The binder covers a patch of helices and loops on a secreted protein from Actinomycetes, where hydrophobic side chains lie among aspartates and glutamates.

Target sequence: MDAEIARVVQATGVAWDSMVRAFEAAGGAESSHADLAAAVHPLMVGSGVDNPGWWGQGATVAYEKQIGRRVTGQSSAGDFQVAASRTVDAKTTAGLAGDDSPAAVRDRVGAVITGDATVCLVGEPRVSDTPKRSYWRCSLEDGASLEVAVAPKNQTRVTVTLTVSDMVSAEQRETMRAVLKEILAGL

Starting nanobody: QVQLQQSGGGLVQAGGSLRLSCAASGRSISIYNTGWFRQAPGKEREFVGGIEPLSGSTTYADSVRGRFTISRDDAKATVYLQMNSLKPEDTAVYYCATRIGLFPLTSSTQKGIWGQGTQVTVSS

Modelled complex:
């Protein structure tokens, strides 16, 4: 469940399916944002939330994302991004058992990606560290950017997040989502 | 790593047909851009046609449009090049190539993994 959908459901107590039925009855993808917001507004009022207009707008944005009329991470310039993550064992992920720091895992994941001839990198990868995360970044041949972020999860595990940004279409984003999941599965 | 194994070439008379295969090992082929290229003796490797990830949308060079068809079998991790109405000028070594990428694979200078090549000879 999308985090925005979950937040609306949790705050209002209105089932998402009920909101979707209201949107579809109003014409769904054929209706304006304003008409969709108006269609869900009675459900928000009936739920008793303090600001039904605000929650109705949030629900409408979430619905538009679900039907592809608005995309997560889409800027006003039309850029697209996608992320996928996996929580993995810090000592054994991406190769030989070794140093379990986020930086060490980041370096091993970076090496897996650099060694994958189907991932067409341009230039040298760049690394950086913050108190919370270790990063590896590189450009792709087609103009997009790839980022590895590794953060602690607990004493033995880390979360590896792969992000591709600067894509030009939702189709590219969905293709890359599948790619990122396949890379993560191989770690 | 992904490896590509090609098969299906040979000698055929003008007007005949052949189907080339490009099988990927170790991964689904549906998430990659796959392209077919060919190289005749003394010429540069040229684009023949390609198939986009997921959608399966295909693109062809003008010289083969209407005669060649690319298809993909996801269960077998294989891309096919069906070549019909073959002409002597189609004689070449045919290569498949695949890559993760945001745009169709249409140039032999784009990075990727290449198959070993398959000779196709069309006699008159």
């Amino acid at each position: 469940m999308d985090a925005e959908i979950a937040r609306v459901v949790q705050a209002t107590g209105v089932a998402w399916d009920s909101m979707v039925r209201a949107f579809e009855a109003a014409g769904g993808a054929e209706s304006s944002h304003a008409d969709l917001a108006a269609a869900v507004h009675p459900l928000m009022v009936g739920s008793g939330v303090d600001n039904p207009g605000w929650w109705g707008q949030g629900a409408t944005v979430a619905y538009e994302k679900q039907i592809g009329r608005r995309v997560t991470g889409q800027s006003s310039a039309g850029d697209f991004q996608v992320a996928a993550s996996r929580t993995v064992d810090a000592k054994t992920t991406a190769g030989l058992a070794g140093d379990d720091s986020p930086a060490a895992v980041r370096d091993r994941v970076g090496a897996v990606i650099t060694g994958d001839a189907t991932v067409c990198l341009v230039g040298e990868p760049r690394v950086s560290d913050t108190p919370k995360r270790s990063y590896w970044r590189c450009s792709l041949e087609d103009g997009a950017s790839l980022e590895v972020a590794v953060a602690p999860k607990n004493q033995t595990r880390v979360t590896v997040t792969l992000t591709v940004s600067d894509m030009v279409s939702a189709e590219q984003r969905e293709t890359m989502r599948a790619v990122l999941k396949e890379i993560l599965a191989g770690l | 790593q992904v490896q590509l194994q090609q098969s299906g070439g040979g000698l055929v008379q003008a007007g005949g047909s052949l189907r080339l295969s490009c099988a990927a090992s170790g991964r689904s082929i549906s998430i990659y851009n796959t392209g077919w290229f060919r190289q005749a003796p003394g010429k540069e490797r040229e684009f023949v046609g390609g198939i986009e990830p997921l959608s399966g949308s295909t693109t062809y060079a003008d010289s083969v449009r209407g005669r060649f068809t690319i298809s993909r079998d996801d269960a077998k991790a294989t891309v096919y090049l069906q070549m019909n109405s073959l002409k002597p000028e189609d004689t070449a070594v045919y290569y498949c190539a695949t890559r993760i990428g945001l745009f169709p694979l249409t140039s032999s200078t784009q990075k990727g993994i290449w198959g070993q090549g398959t000779q196709v000879t069309v006699s008159s």

Binding effects described here, like the structures, are computed predictions rather than measurements. Numbering is sequential along each chain, and residues belong to the binder unless marked as the target's. Each design mutates the running best, initially the starting nanobody.

## Design 1

Q: Is P53->H + I100->T likely to gain or lose affinity?

A: Likely to lose a great deal. P53 in CDR2 rests on target T175, and I100 in CDR3 on target T118, M176 and V179. The variant cannot be placed reliably. Polar threonine may suit that largely hydrophobic spot poorly, but neither mutation is isolated.

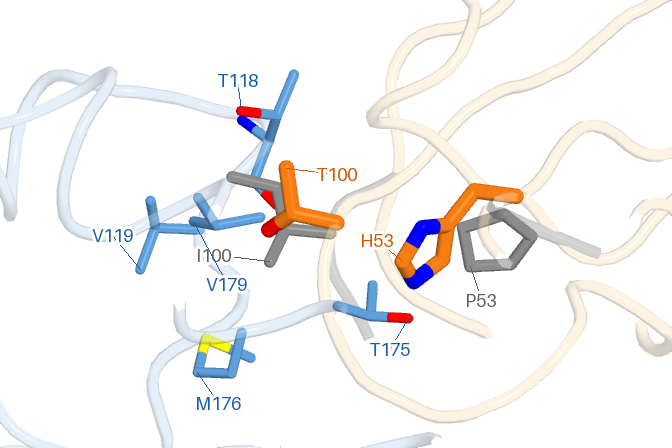
P53->H + I100->T overlaid on the earlier pose near target T175 and V179, with old side chains gray, new ones orange and target residues blue. Throughout, dashed lines are the polar contacts of just the one model drawn; the text follows the consensus of the predictions, so the two can differ.

## Design 2

Q: How does I100->A + L102->F affect recognition of the target?

A: Predicted recognition suffers. L102 in CDR3 fits against target D142, M167 and Q172, and no dependable pose emerges afterwards. Alanine may leave a gap, while phenylalanine may crowd its site.

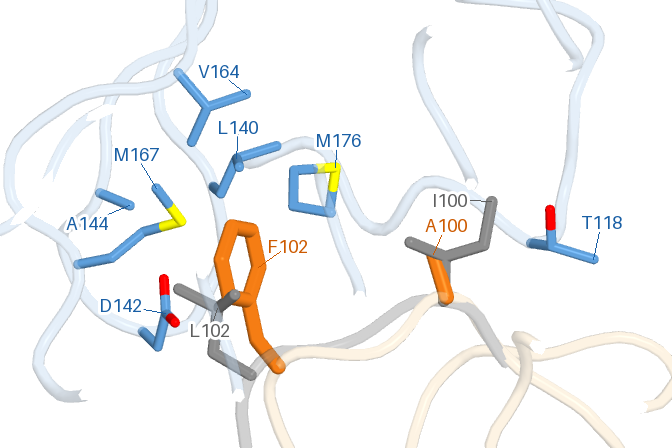
I100->A + L102->F with target T118, D142 and M167.

## Design 3

Q: What's the likely effect of I100->L + F103->K?

A: Likely no real change, so the start remains the running best. L100 keeps the backbone hydrogen bond to target T118 but loses target M176, and framework V2 leaves target T118. In CDR3, lysine meets target D142 as phenylalanine does.

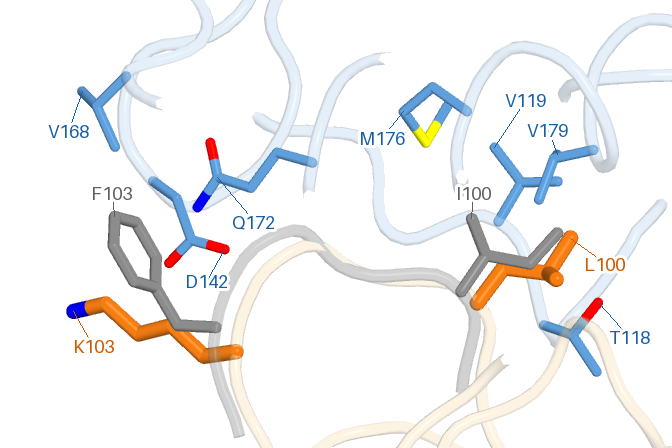
I100->L + F103->K with target T118, D142 and M176.

## Design 4

Q: After I31->T + Y32->R, does binding go down?

A: No, predicted binding goes up, and this becomes the running best. In CDR1, T31 keeps target A178, gives up target V179 and hydrogen-bonds to target E182. R32 trades tyrosine's packing against target T118 for a salt bridge to that same glutamate. Polar partners plausibly suit this acidic helix position.

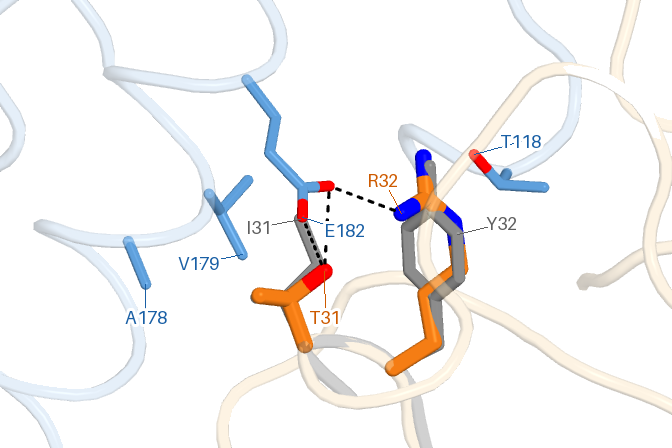
I31->T + Y32->R near target A178 and E182, with the old binder overlaid on the new pose.

## Design 5

Q: Tighter or looser binding after L54->Q + F103->H + P104->I?

A: Much looser in the prediction, with no reliable pose. Beforehand, L54 touches target T175, F103 touches target Q57 and D142, and P104 has no steady partner. Losing hydrophobic packing or proline's rigidity could be responsible.

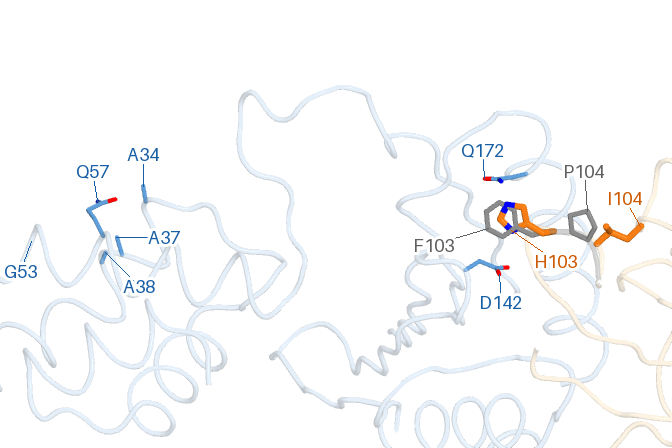
F103->H + P104->I with target Q57 and D142.

## Design 6

Q: Is I100->L + F103->L likely to gain or lose affinity?

A: Likely to lose it. L100 retains isoleucine's contacts and adds target V119, while L103 keeps target D142 but loses target Q57. The missing ring may matter, although Design 3 tolerates lysine there, so the cause is uncertain.

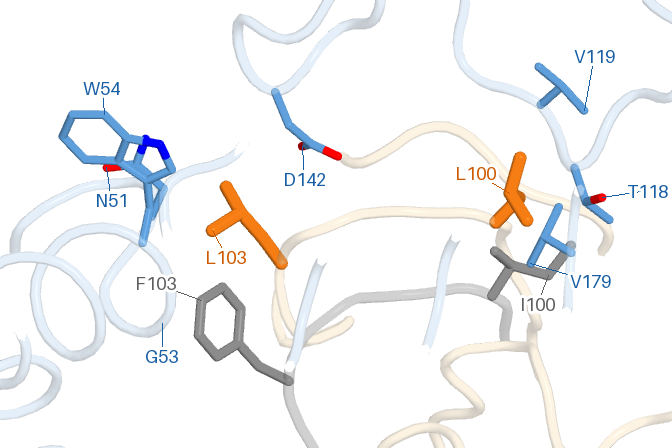
I100->L + F103->L with target T118, V119 and D142.

## Design 7

Q: What does T31->I + R32->Y + S55->D do to recognition?

A: Predicted recognition suffers badly. The reversions remove a hydrogen bond and a salt bridge to target E182, and the pose moves. Position 55 in CDR2 has no steady contact either way, but an added negative charge may be unwelcome near this acidic surface.

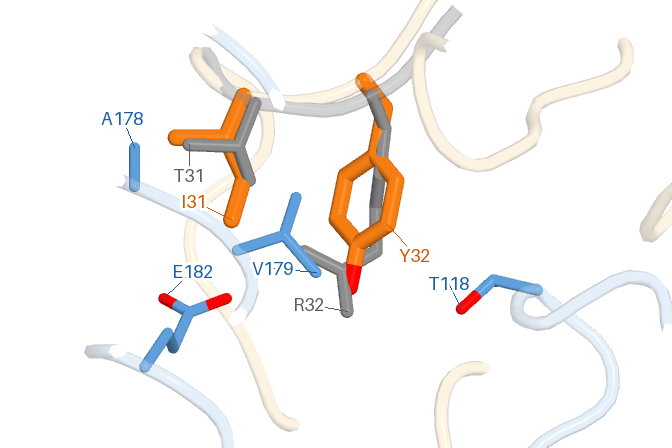
T31->I + R32->Y with target T118, V179 and E182.

## Design 8

Q: What's the likely effect of S28->H + L54->H?

A: Likely a large loss in binding. S28 in CDR1 hydrogen-bonds to target E182, whereas histidine only leans against it. H54 still meets target T175, with a more polar side chain. Either change could be costly.

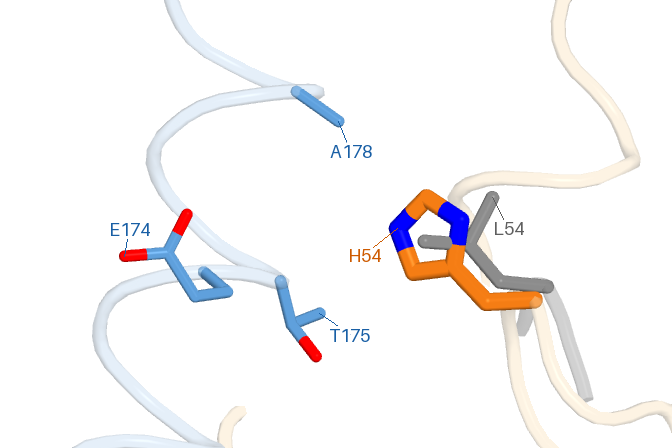
L54->H near target E174, T175 and A178, with the old binder overlaid on the new pose.

## Design 9

Q: After R99->Q + T106->V + G112->D, does binding go down?

A: Yes, predicted binding falls sharply, leaving no trustworthy pose. R99 in CDR3 forms salt bridges with target E141 and D142, which neutral glutamine cannot replace. T106 has no steady contact, but G112 grazes target A117 and C120, where aspartate may also fit poorly.

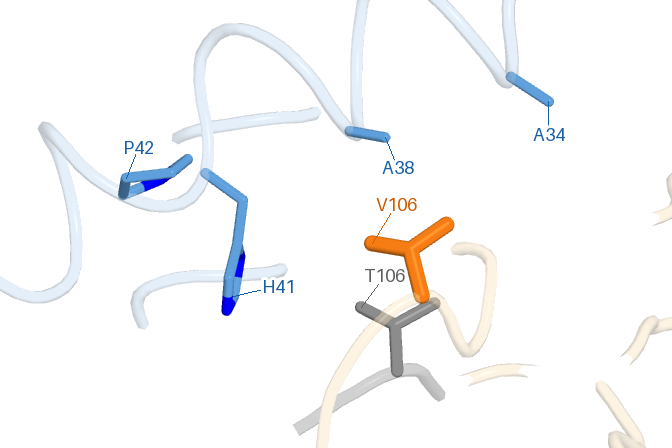
T106->V with target A34, A38, H41 and P42.

## Design 10

Q: Tighter or looser binding after T31->I + R99->Q + K111->I?

A: Far looser, as modelled, and the binder's placement is uncertain. The new side chains cannot reproduce R99's salt bridges, T31's hydrogen bond to target E182 or K111's to the backbone of target L121. Removing positive charge beside target acids plausibly contributes.

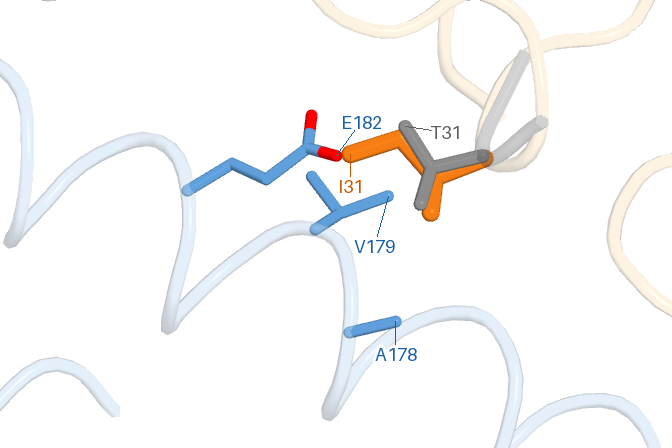
T31->I overlaid on the earlier pose near target A178, V179 and E182.

## Design 11

Q: Is E52->A + L54->W likely to gain or lose affinity?

A: Likely to lose heavily, with no convincing pose. Alanine removes a like charge near target E171, which might seem helpful. Tryptophan may be too bulky beside target T175, however, or E52 may support the shape of CDR2.

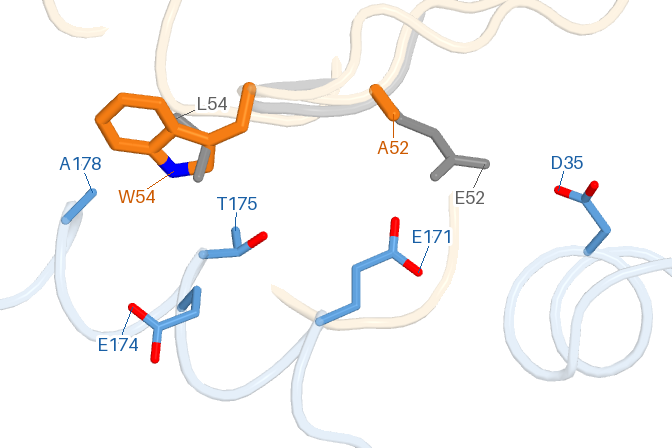
E52->A + L54->W overlaid on the earlier pose near target E171 and T175.

## Design 12

Q: How does R32->Y + I100->L + L105->F affect recognition?

A: Predicted recognition suffers greatly, and the binder shifts. Y32 lies against target T118 instead of bridging to target E182, and L100 loses target M176. Neither residue at 105 makes steady contact. The lost salt bridge is a plausible contributor, as in Design 7.

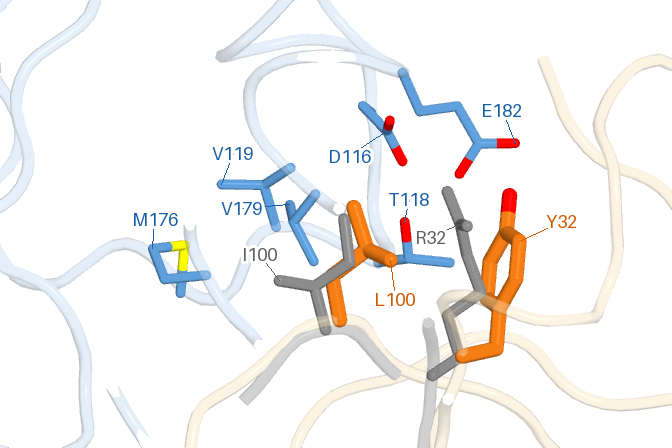
R32->Y + I100->L with target T118, M176 and E182.

## Design 13

Q: What's the likely effect of R32->W + L102->F + F103->W?

A: Likely a large loss, and no pose is dependable. Tryptophan cannot make R32's salt bridge, and bigger side chains may not fit where L102 and F103 meet target D142. Both designs containing L102->F fare worse, though neither isolates it.

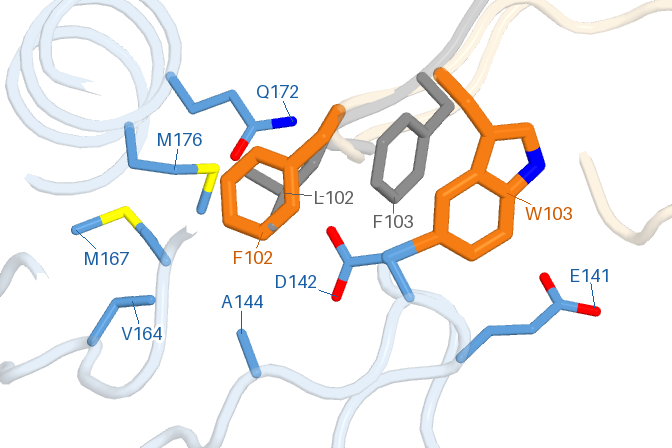
L102->F + F103->W with target D142, M167 and Q172.

## Design 14

Q: After S28->T + S55->N, does binding go down?

A: No, predicted binding stays about level, and neither mutation is kept. T28 preserves hydrogen bonding to target E182 and adds a backbone bond, while N55 gains a hydrogen bond to target E171. The pose moves, and the contacts do not explain the lack of benefit.

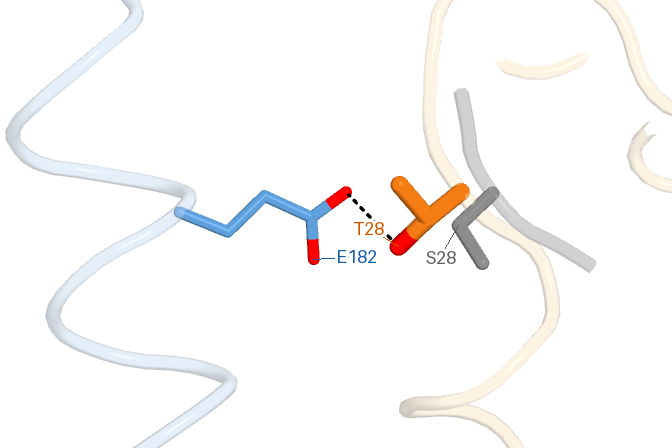
S28->T with target E182.

## Design 15

Q: Tighter or looser binding after I29->L + G101->S + I113->V?

A: Tighter, by prediction, and all three are carried forward. G101 in CDR3 only brushes target D142, whereas serine hydrogen-bonds to it. V113 keeps target A117 and T118, and position 29 still lacks a steady contact. Elsewhere, R32, I100 and F103 gain packing with target T118, V119 and A38, respectively. Serine's hydroxyl is an attractive explanation, but is not tested alone.

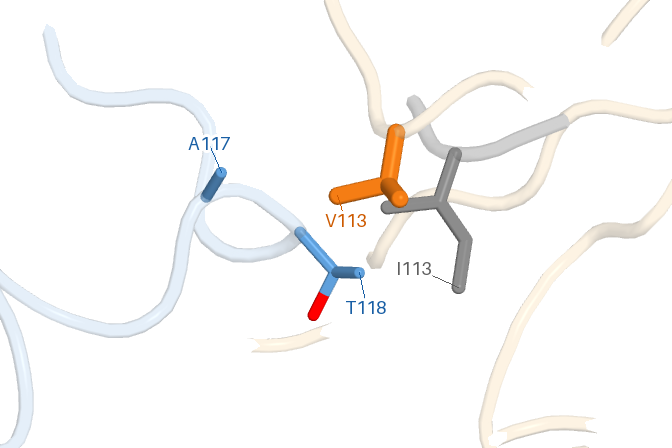
I113->V with target A117 and T118.

## Design 16

Q: Is T31->V + K111->S likely to gain or lose affinity?

A: Likely to gain, making this the running best. V31 exchanges the hydrogen bond to target E182 for hydrophobic contact with target V179. S111 stays against target C120 and hydrogen-bonds to target E141 instead of target L121. F103 picks up target W54, while contacts with target A38, V45 and V119 disappear. With R32 already pairing with target E182, position 31 may be better spent on packing.

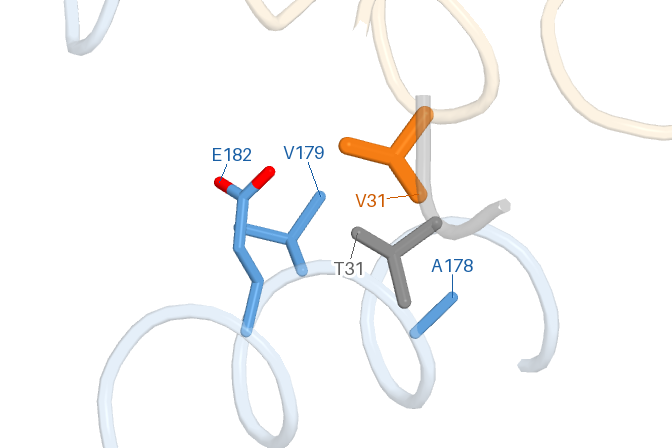
T31->V with target A178, V179 and E182.

## Design 17

Q: What does S28->T + R99->Y do to recognition?

A: Predicted recognition suffers severely. T28 gains a hydrogen bond to target E182, but Y99 loses the salt bridges to target E141 and D142 and only skims target T118 and C120. The binder shifts, and L102 leaves target M176. Since Design 14 tolerates T28, losing arginine is the likelier cause.

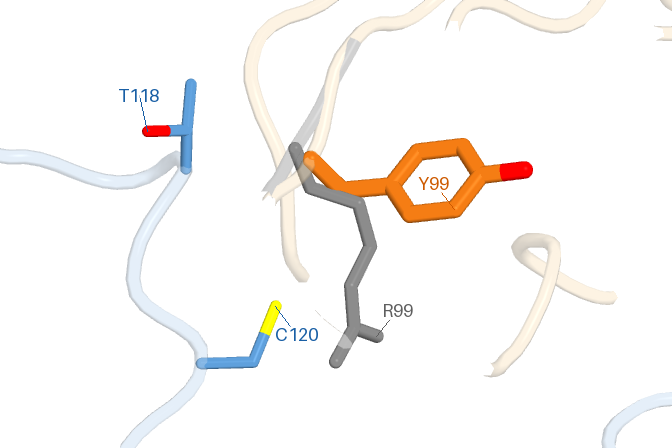
R99->Y near target T118 and C120, with the old binder overlaid on the new pose.

## What the target wants

Design 16 is the overall best, predicted to bind far better than the start, with a confidently modelled interface. It carries I29->L + I31->V + Y32->R + G101->S + K111->S + I113->V.

Final sequence: QVQLQQSGGGLVQAGGSLRLSCAASGRSLSVRNTGWFRQAPGKEREFVGGIEPLSGSTTYADSVRGRFTISRDDAKATVYLQMNSLKPEDTAVYYCATRISLFPLTSSTQSGVWGQGTQVTVSS

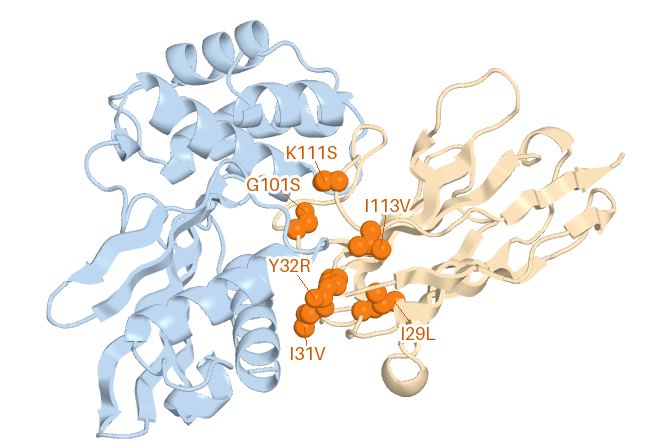
The final complex, with the target pale blue, the binder pale orange and side chains that differ from the start as orange spheres.

The predictions favor arginines facing the target's acids: R27 and R32 at target D116 and E182, and R99 at target E141 and D142. Small hydrogen-bonding serines at 101 and 111 accompany R99.

Between those charges, they favor moderately sized aliphatic side chains: V31 against target A178 and V179, L54 against target T175, L102 against target M167 and M176, and I100 against target M176 and V179, its backbone bonded to target T118. F103 adds aromatic packing with target W54 and W55.

They disfavor designs that replace R32 or R99, shrink I100, enlarge L102, or put polar or bulky residues at 54. Because every mutation comes with companions, these preferences are inferences from combinations.